# Editing a minibinder against PilZ

The target is the type IV pilus assembly protein PilZ from Gammaproteobacteria.

Target sequence: MSTSNDKRIHPRLIHRAPVLVVIPDSGKTERLQMQDFSSGGVFINCLNDTLPQIGDEIQIQTLEIEDAPVLDVKVVRVIPQKGFAVEFM

Starting binder sequence: QRRRRRRISRRARRFLRRVRRILRRLPPRFRRYLEKILEQVELTDENMNKILFLVLMVAAEAAKKASKGDKEAVKELKELVDEFMREQ

The predicted pose of the binder on its target:
């Protein structure tokens, strides 16, 4: 291998859409807005004072279609006052 | 409407053909998920971000209890989405 470049990051695509999320601290289902996604995961906008923590396993369900699957996902990044990223498991 | 004037690109048609081919290697319910998506989401270039995301939802659902062969198909779906996204 003549060069090594870790720019093999998954491309991200802007996709603003409503999503249901179970927030662990509240135990409630919240309707939030995703901002973008990659093949590995989703970034979700969230301005709540309490955000999930890195490592939390939570559930998401897109509201773009009826009867979408409920997915188990893992929180991998949290940005206070902006939101959090999840990875598909 | 008479004849649809909003046409999908050859690229988008090829993507869906390849998705369907991969889904034949998974249990039939995953093909049914794709058809449910296409019943609810018009196949247009404007909707391709939504379609890509929903295909990833199918892949993620398939991964939950994937057998070894299912895991390869799931990986191929994710790679196909990545390929489409890189080509713009």
């Amino acid at each position: 291998m003549s060069t090594s470049n870790d720019k093999r990051i998954h491309p991200r695509l802007i996709h603003r859409a409503p999503v249901l999320v179970v927030i662990p601290d509240s135990g409630k289902t919240e309707r939030l807005q995703m901002q973008d996604f990659s093949s590995g995961g989703v970034f979700i906008n969230c301005l709540n004072d309490t955000l999930p923590q890195i490592g939390d396993e939570i559930q998401i369900q897109t509201l773009e279609i009826e009867d979408a699957p409920v997915l188990d996902v893992k929180v991998v990044r949290v940005i206070p006052q902006k939101g959090f990223a999840v990875e598909f498991m | 409407q008479r004849r649809r004037r909003r046409r999908i690109s050859r690229r988008a048609r090829r993507f869906l053909r390849r998705v369907r081919r991969i889904l034949r290697r998974l249990p039939p319910r995953f093909r049914r998920y794709l058809e449910k998506i296409l019943e609810q989401v018009e196949l247009t270039d404007e909707n391709m971000n939504k379609i890509l995301f929903l295909v990833l939802m199918v892949a993620a659902e398939a991964a939950k209890k994937a057998s070894k062969g299912d895991k390869e198909a799931v990986k191929e779906l994710k790679e196909l989405v990545d390929e489409f996204m890189r080509e713009q």

Every structure and outcome here is a computed view of the interface, not a laboratory measurement.

## Step 1: Met57Phe+Lys64Asn

In binder helix 3, Met57 rests against target Leu71 and Phe88, while Lys64 grazes target Val70 and Asp72. Is this variant going to bind worse than the starting design?

Prediction: No, about equally. Phe57 trades target Phe88 for Ile60, Gln61, Thr62 and Pro69, and Asn64 hydrogen-bonds to the target's Asp72 backbone. Gains and losses may cancel, and neither edit is kept.

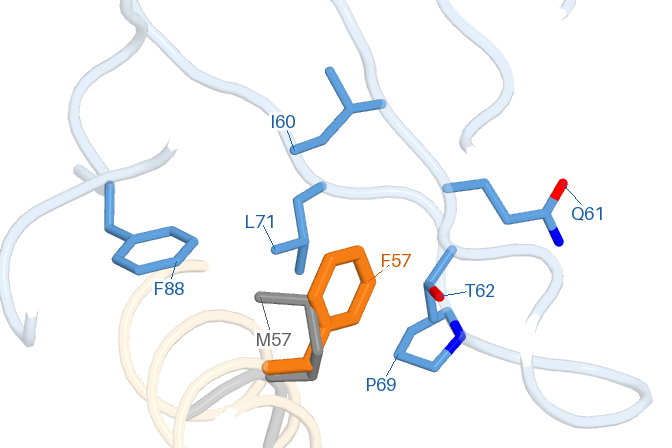
Met57Phe, with the old side chain gray, the new one orange, and target residues including Thr62, Leu71 and Phe88 blue. In every panel, a dashed line is a polar contact in that particular model; the text goes by what most predictions agree on, which may be fewer bonds.

## Step 2: Tyr33Arg+Lys78Asn

Tyr33 in binder helix 2 has no lasting target contact, and Lys78 in helix 4 only brushes target Ser39. Would this variant outcompete the starting design?

Prediction: Yes, plausibly it would. Arg33 hydrogen-bonds to the backbone of target Asp67 and lies against Pro69, while binder Asn78 stays marginal. Arginine may suit this acidic target loop, though the two edits' effects cannot be separated. Both are carried forward.

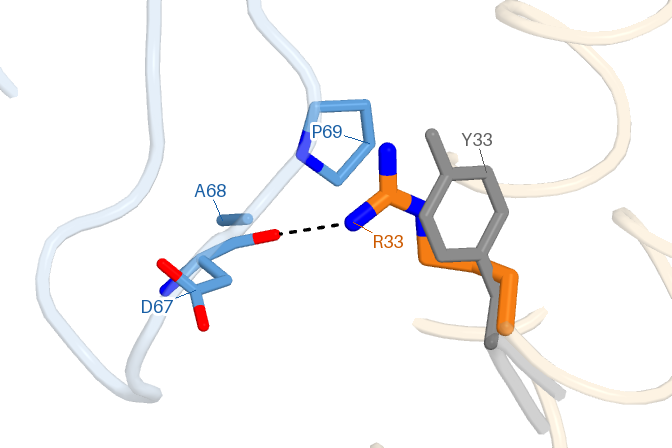
Tyr33Arg beside target Asp67, Ala68 and Pro69.

## Step 3: Gln40Thr

Gln40 in binder helix 2 touches target Ile65 and hydrogen-bonds to the Glu66 backbone. Would Gln40Thr bind less well than the best design so far?

Prediction: No, about as well. The shorter threonine makes no stable target contact, suggesting that glutamine's contacts are dispensable. The edit is set aside.

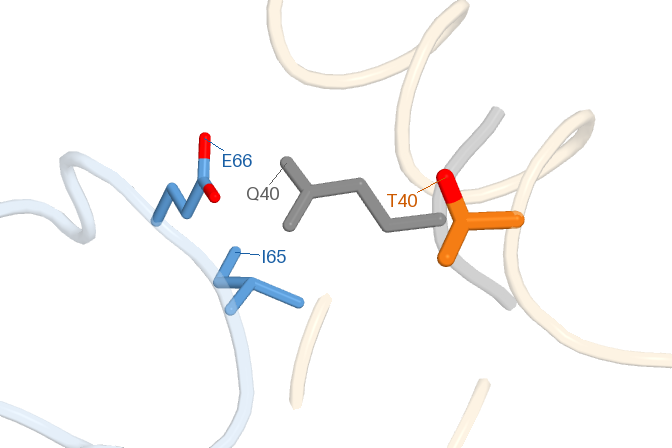
Gln40Thr with target Ile65 and Glu66.

## Step 4: Ala60Lys

Ala60 in binder helix 3 sits against target Leu71 and Phe88. How should Ala60Lys rank against the best design so far?

Prediction: Level with it. Lysine keeps both contacts and hydrogen-bonds to the target's Ser39 backbone. Its hydrocarbon stem probably substitutes for alanine, while losses elsewhere may offset the new bond. Ala60 stays.

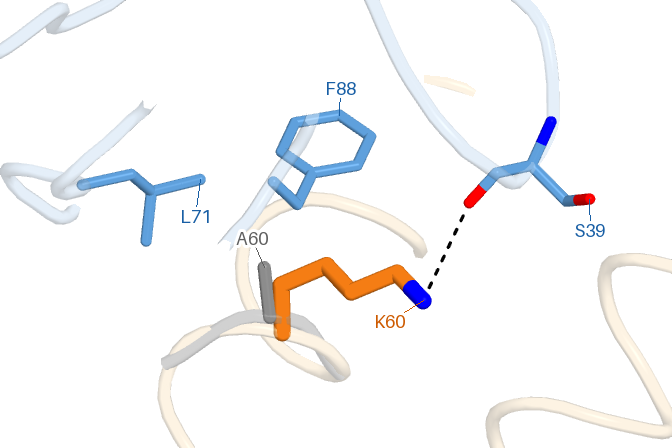
Ala60Lys among target Ser39, Leu71 and Phe88.

## Step 5: Gln40Lys+Lys64Tyr

Binder Gln40 meets target Ile65 and Glu66, and binder Lys64 now forms a salt bridge with target Asp72. True or false: these edits change binding very little?

Prediction: False; binding deteriorates. Lys40 pairs with target Glu66, while Tyr64 touches and hydrogen-bonds to target Asp72. Losing the charge pair at Asp72 may be the cost, but this step alone cannot show that. Both edits are dropped.

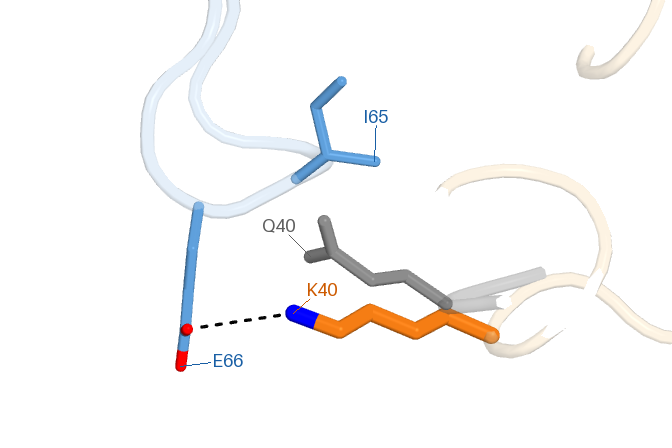
Gln40Lys near target Ile65 and Glu66.

## Step 6: Lys50Asn

Lys50 in binder helix 3 lies along target His15 and Glu64. Up, down, or flat: binding after Lys50Asn?

Prediction: Down. Asn50 retains target His15 but loses Glu64, so a short, neutral side chain seems less able to span the pair. Lys50 remains.

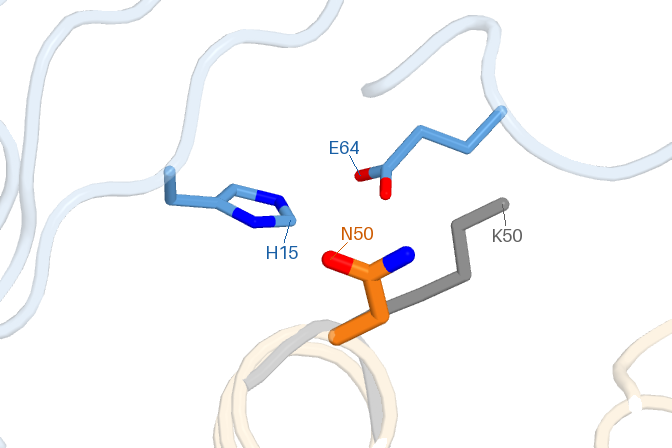
Lys50Asn with target His15 and Glu64.

## Step 7: Asn49Leu

Asn49 in binder helix 3 meets a target strand, touching Leu13 and hydrogen-bonding to the Ile14 backbone. Is Asn49Leu going to bind worse?

Prediction: Yes, far worse. Leucine still touches target Leu13, but its side chain cannot hydrogen-bond. It probably leaves a polar backbone group covered without a partner. The edit is rejected.

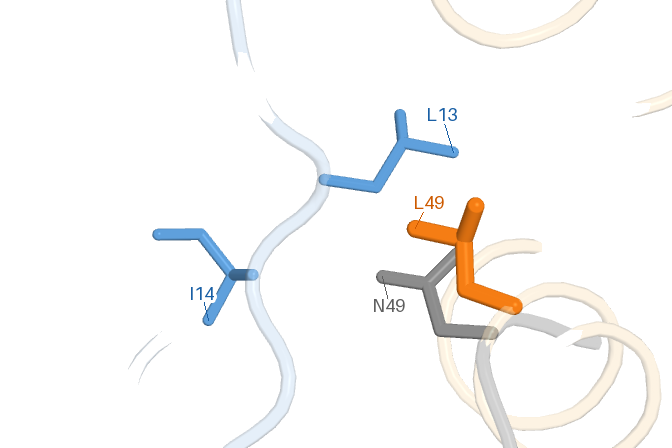
Asn49Leu beside target Leu13 and Ile14.

## Step 8: Lys36Arg

In the best design so far, Lys36 of helix 2 only skims target Asp67. Would Lys36Arg outcompete that design?

Prediction: Plausibly not; they look evenly matched. Arg36 forms a salt bridge with target Asp67, but the cost of pulling both charges from water may cancel the benefit. Lys36 is retained.

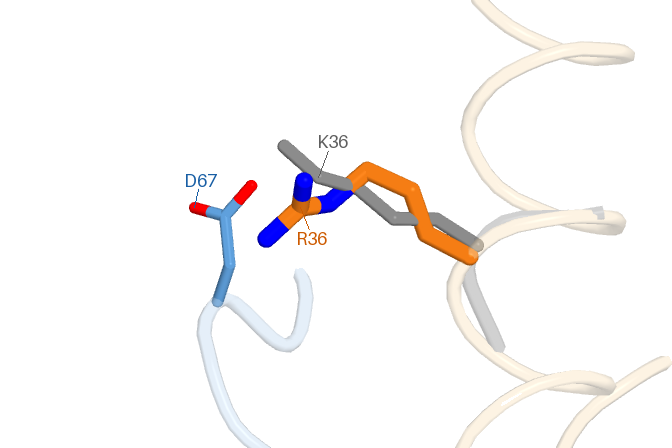
Lys36Arg next to target Asp67.

## Step 9: Gln40Lys+Lys50Ala

Binder Gln40 contacts target Ile65 and Glu66, while binder Lys50 spans target His15 and Glu64. Would this variant bind less well than the best design so far?

Prediction: Yes, less well. Lys40 hardly reaches target Glu66, and Ala50 makes only faint contact with target His15 and Glu64. Shortening position 50 is the likelier cause, given step 6. Neither edit is kept.

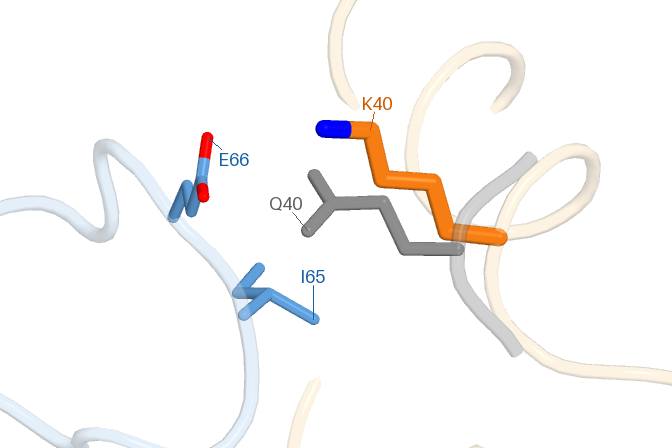
Gln40Lys alongside target Ile65 and Glu66.

## Step 10: Gln40Lys

Here only binder Gln40, the partner of target Ile65 and Glu66, changes. How should Gln40Lys rank against the best design so far?

Prediction: Level with it. A salt bridge to target Glu66 replaces glutamine's contacts, apparently an even trade. This points to Lys64Tyr and Lys50Ala as the liabilities in steps 5 and 9, at least alongside Lys40. Gln40 stays.

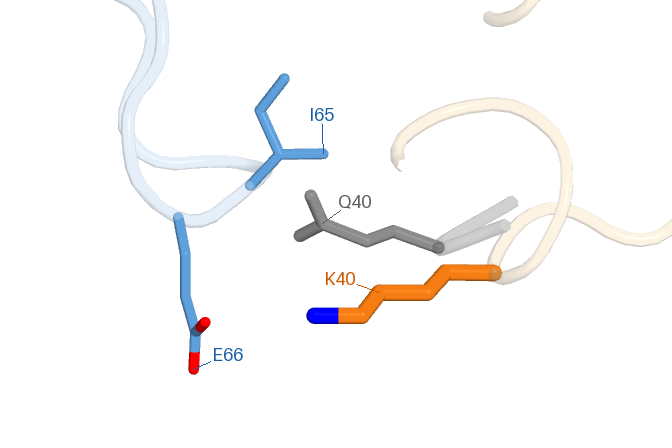
Gln40Lys with target Ile65 and Glu66.

## Step 11: Ile37Leu+Arg86Glu

Ile37 in binder helix 2 touches target Ile65. Arg86 in helix 4 lies against target Pro11 and the like-charged Arg8, and hydrogen-bonds to the Ile9 backbone. True or false: these edits change binding very little?

Prediction: True. Leu37 still meets target Ile65, while Glu86 keeps only target Pro11. Relief of charge repulsion may balance the lost contacts. Both edits are set aside.

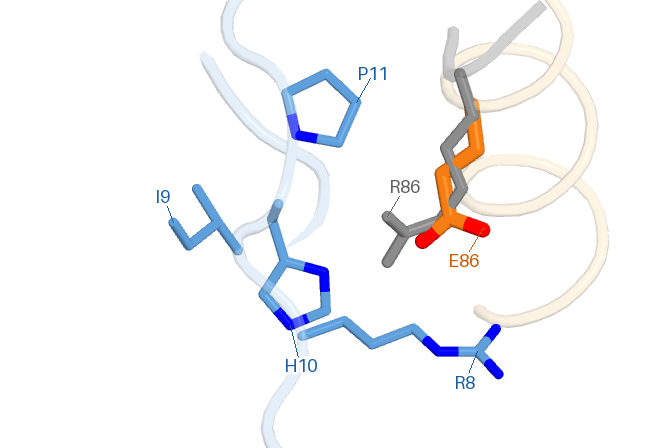
Arg86Glu near target Arg8, Ile9, His10 and Pro11.

## Step 12: Phe53Val

Phe53 in binder helix 3 nestles among target His15, Met34, Phe37, Val42 and Thr62. Up, down, or flat: binding after Phe53Val?

Prediction: Flat. Valine reaches only target His15 and Phe37. Its neighbours may compensate, as binder Leu56 gains target Phe88 and binder Met57 gains target Thr62. Phe53 remains.

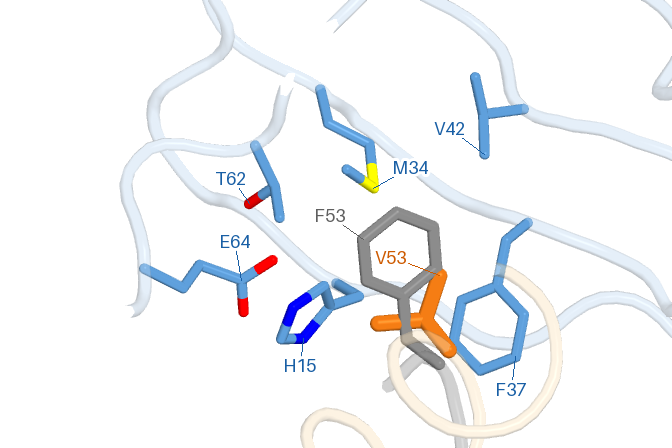
Phe53Val among target His15, Met34, Phe37, Val42, Thr62 and Glu64.

## Step 13: Arg33Asp+Arg86Thr

Binder Arg33 engages target Asp67 and Pro69, and binder Arg86 engages target Arg8, Ile9 and Pro11. Is this variant going to bind worse?

Prediction: No, about equally. Asp33 has no lasting target contact, and Thr86 keeps only target Pro11. Either Arg33 matters less than step 2 suggests, or reduced repulsion from target Arg8 masks its loss. Neither edit is adopted.

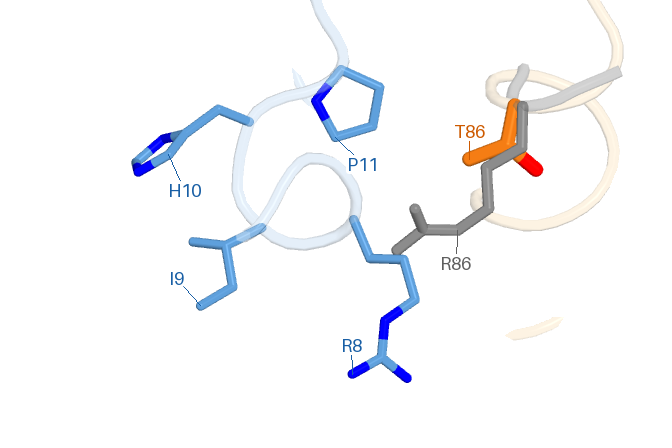
Arg86Thr beside target Arg8, Ile9, His10 and Pro11.

## Step 14: Asn49Ile

Binder Asn49 touches target Leu13 and hydrogen-bonds to the Ile14 backbone. Would Asn49Ile outcompete the best design so far?

Prediction: No, plausibly it would lose. Isoleucine contacts target Leu13 and Phe37 but, like leucine, forfeits the hydrogen bond. Extra hydrophobic contact seems a poor substitute, and Asn49 stays.

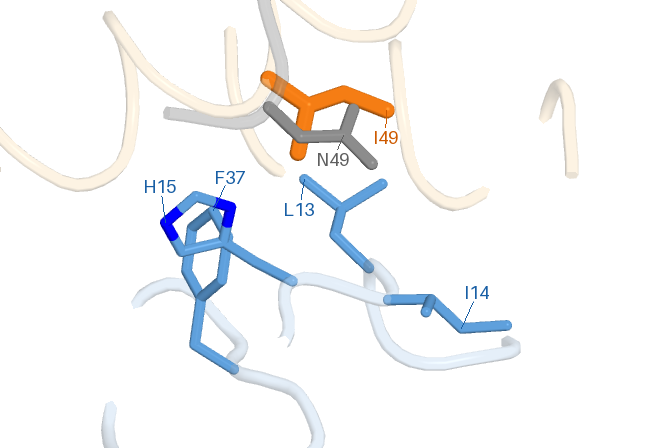
Asn49Ile with target Leu13, Ile14, His15 and Phe37.

## Step 15: Gln40Tyr

An aromatic side chain replaces binder Gln40, which rests on target loop residues Ile65 and Glu66. Would Gln40Tyr bind less well than the best design so far?

Prediction: Yes, less well. Tyrosine finds no stable target partner, but neither does the tolerated threonine. Its bulk may instead shift the binder, whose Arg33 loses target Pro69 and whose Lys64 loses the salt bridge to target Asp72. The edit is dropped.

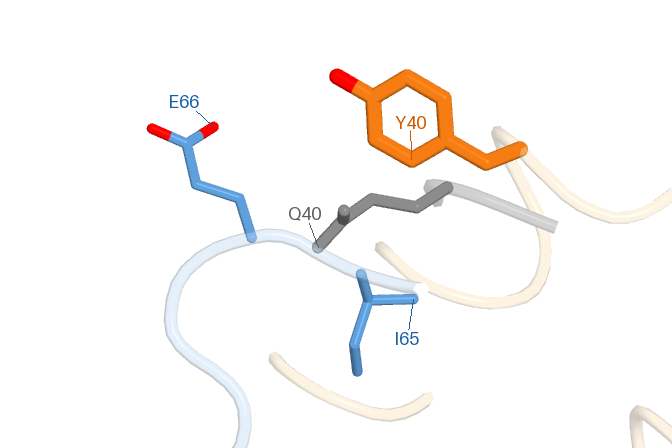
Gln40Tyr near target Ile65 and Glu66.

## Step 16: Lys68Pro

Lys68 in binder helix 4 makes no persistent target contact. How should Lys68Pro rank against the best design so far?

Prediction: Level with it. Proline also stays clear of the target. It often disrupts helices, but is perhaps tolerated this near the start of one. Lys68 is retained.

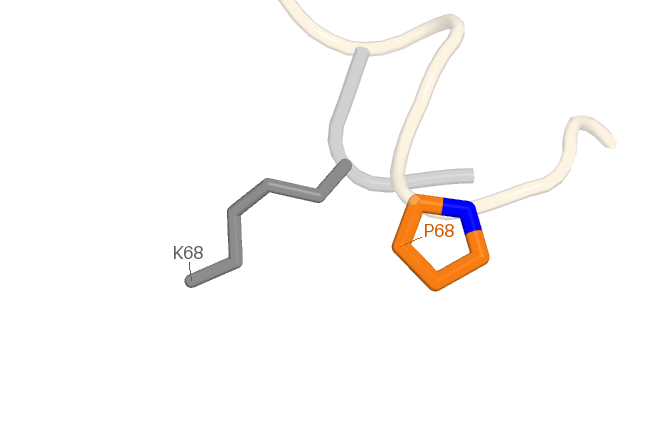
Lys68Pro, with no target residue close enough to draw.

## Step 17: Arg33Tyr+Lys50Arg

Binder Arg33, which contacts target Asp67 and Pro69, reverts to tyrosine. Binder Lys50, beside target His15 and Glu64, becomes arginine. True or false: these edits change binding very little?

Prediction: False; binding deteriorates. Tyr33 touches target Ile65 and Pro69 but loses the Asp67 backbone bond. Arg50 keeps target His15 and forms a salt bridge with Glu64. Either the lost bond or the bulkier Arg50 could be responsible, and neither edit is kept.

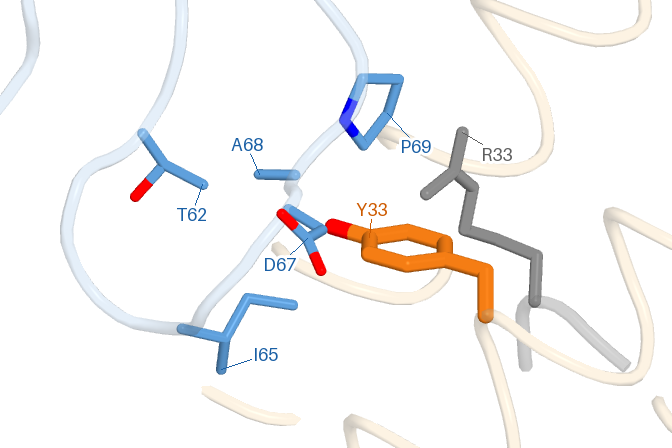
Arg33Tyr with target Thr62, Ile65, Asp67, Ala68 and Pro69.

## Step 18: Glu42Asp

Glu42 sits in the binder loop between helices 2 and 3, without a stable target contact. Up, down, or flat: binding after Glu42Asp?

Prediction: Up. Asp42 has no stable target contact either. The shifts elsewhere, such as binder Leu56 reaching target Phe88, also occur in step 4, so the contacts do not explain the gain. The edit is carried forward.

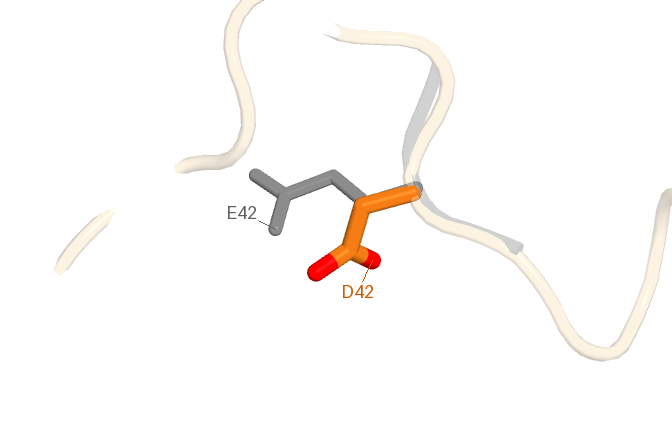
Glu42Asp, with no target residue near enough to show.

## The resulting design

The best design overall carries Tyr33Arg+Glu42Asp+Lys78Asn. It is predicted to bind better than the starting design, and its interface is modelled with confidence.

Final binder sequence: QRRRRRRISRRARRFLRRVRRILRRLPPRFRRRLEKILEQVDLTDENMNKILFLVLMVAAEAAKKASKGDKEAVKELNELVDEFMREQ

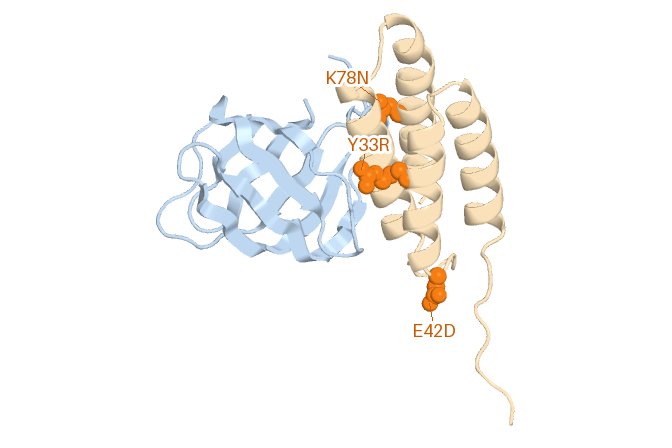
The whole final complex, with the target pale blue, the binder pale orange and the side chains that differ from the start as orange spheres.

## What this target wants from a binder

The predictions most clearly favor asparagine at binder position 49, hydrogen-bonded to the target's Ile14 backbone. They also favor lysine at 50, spanning target His15 and Glu64, and probably lysine over tyrosine at 64, facing target Asp72. Binder Arg33, against the target's acidic loop, is favored together with Asn78, though neither is shown to help alone. Aspartate is preferred at binder position 42 for reasons that remain unclear.

Binder Phe53, Leu56, Met57, Ala60 and Met85 cover the target's hydrophobic surface around Leu13, Phe37, Leu71 and Phe88. Size has some latitude here, since valine at 53 and lysine at 60 are each tolerated.

The predictions argue against leucine or isoleucine at binder position 49, short side chains at 50 and tyrosine at 40. Extra salt bridges to the target's acidic loop are not enough by themselves to improve predicted binding.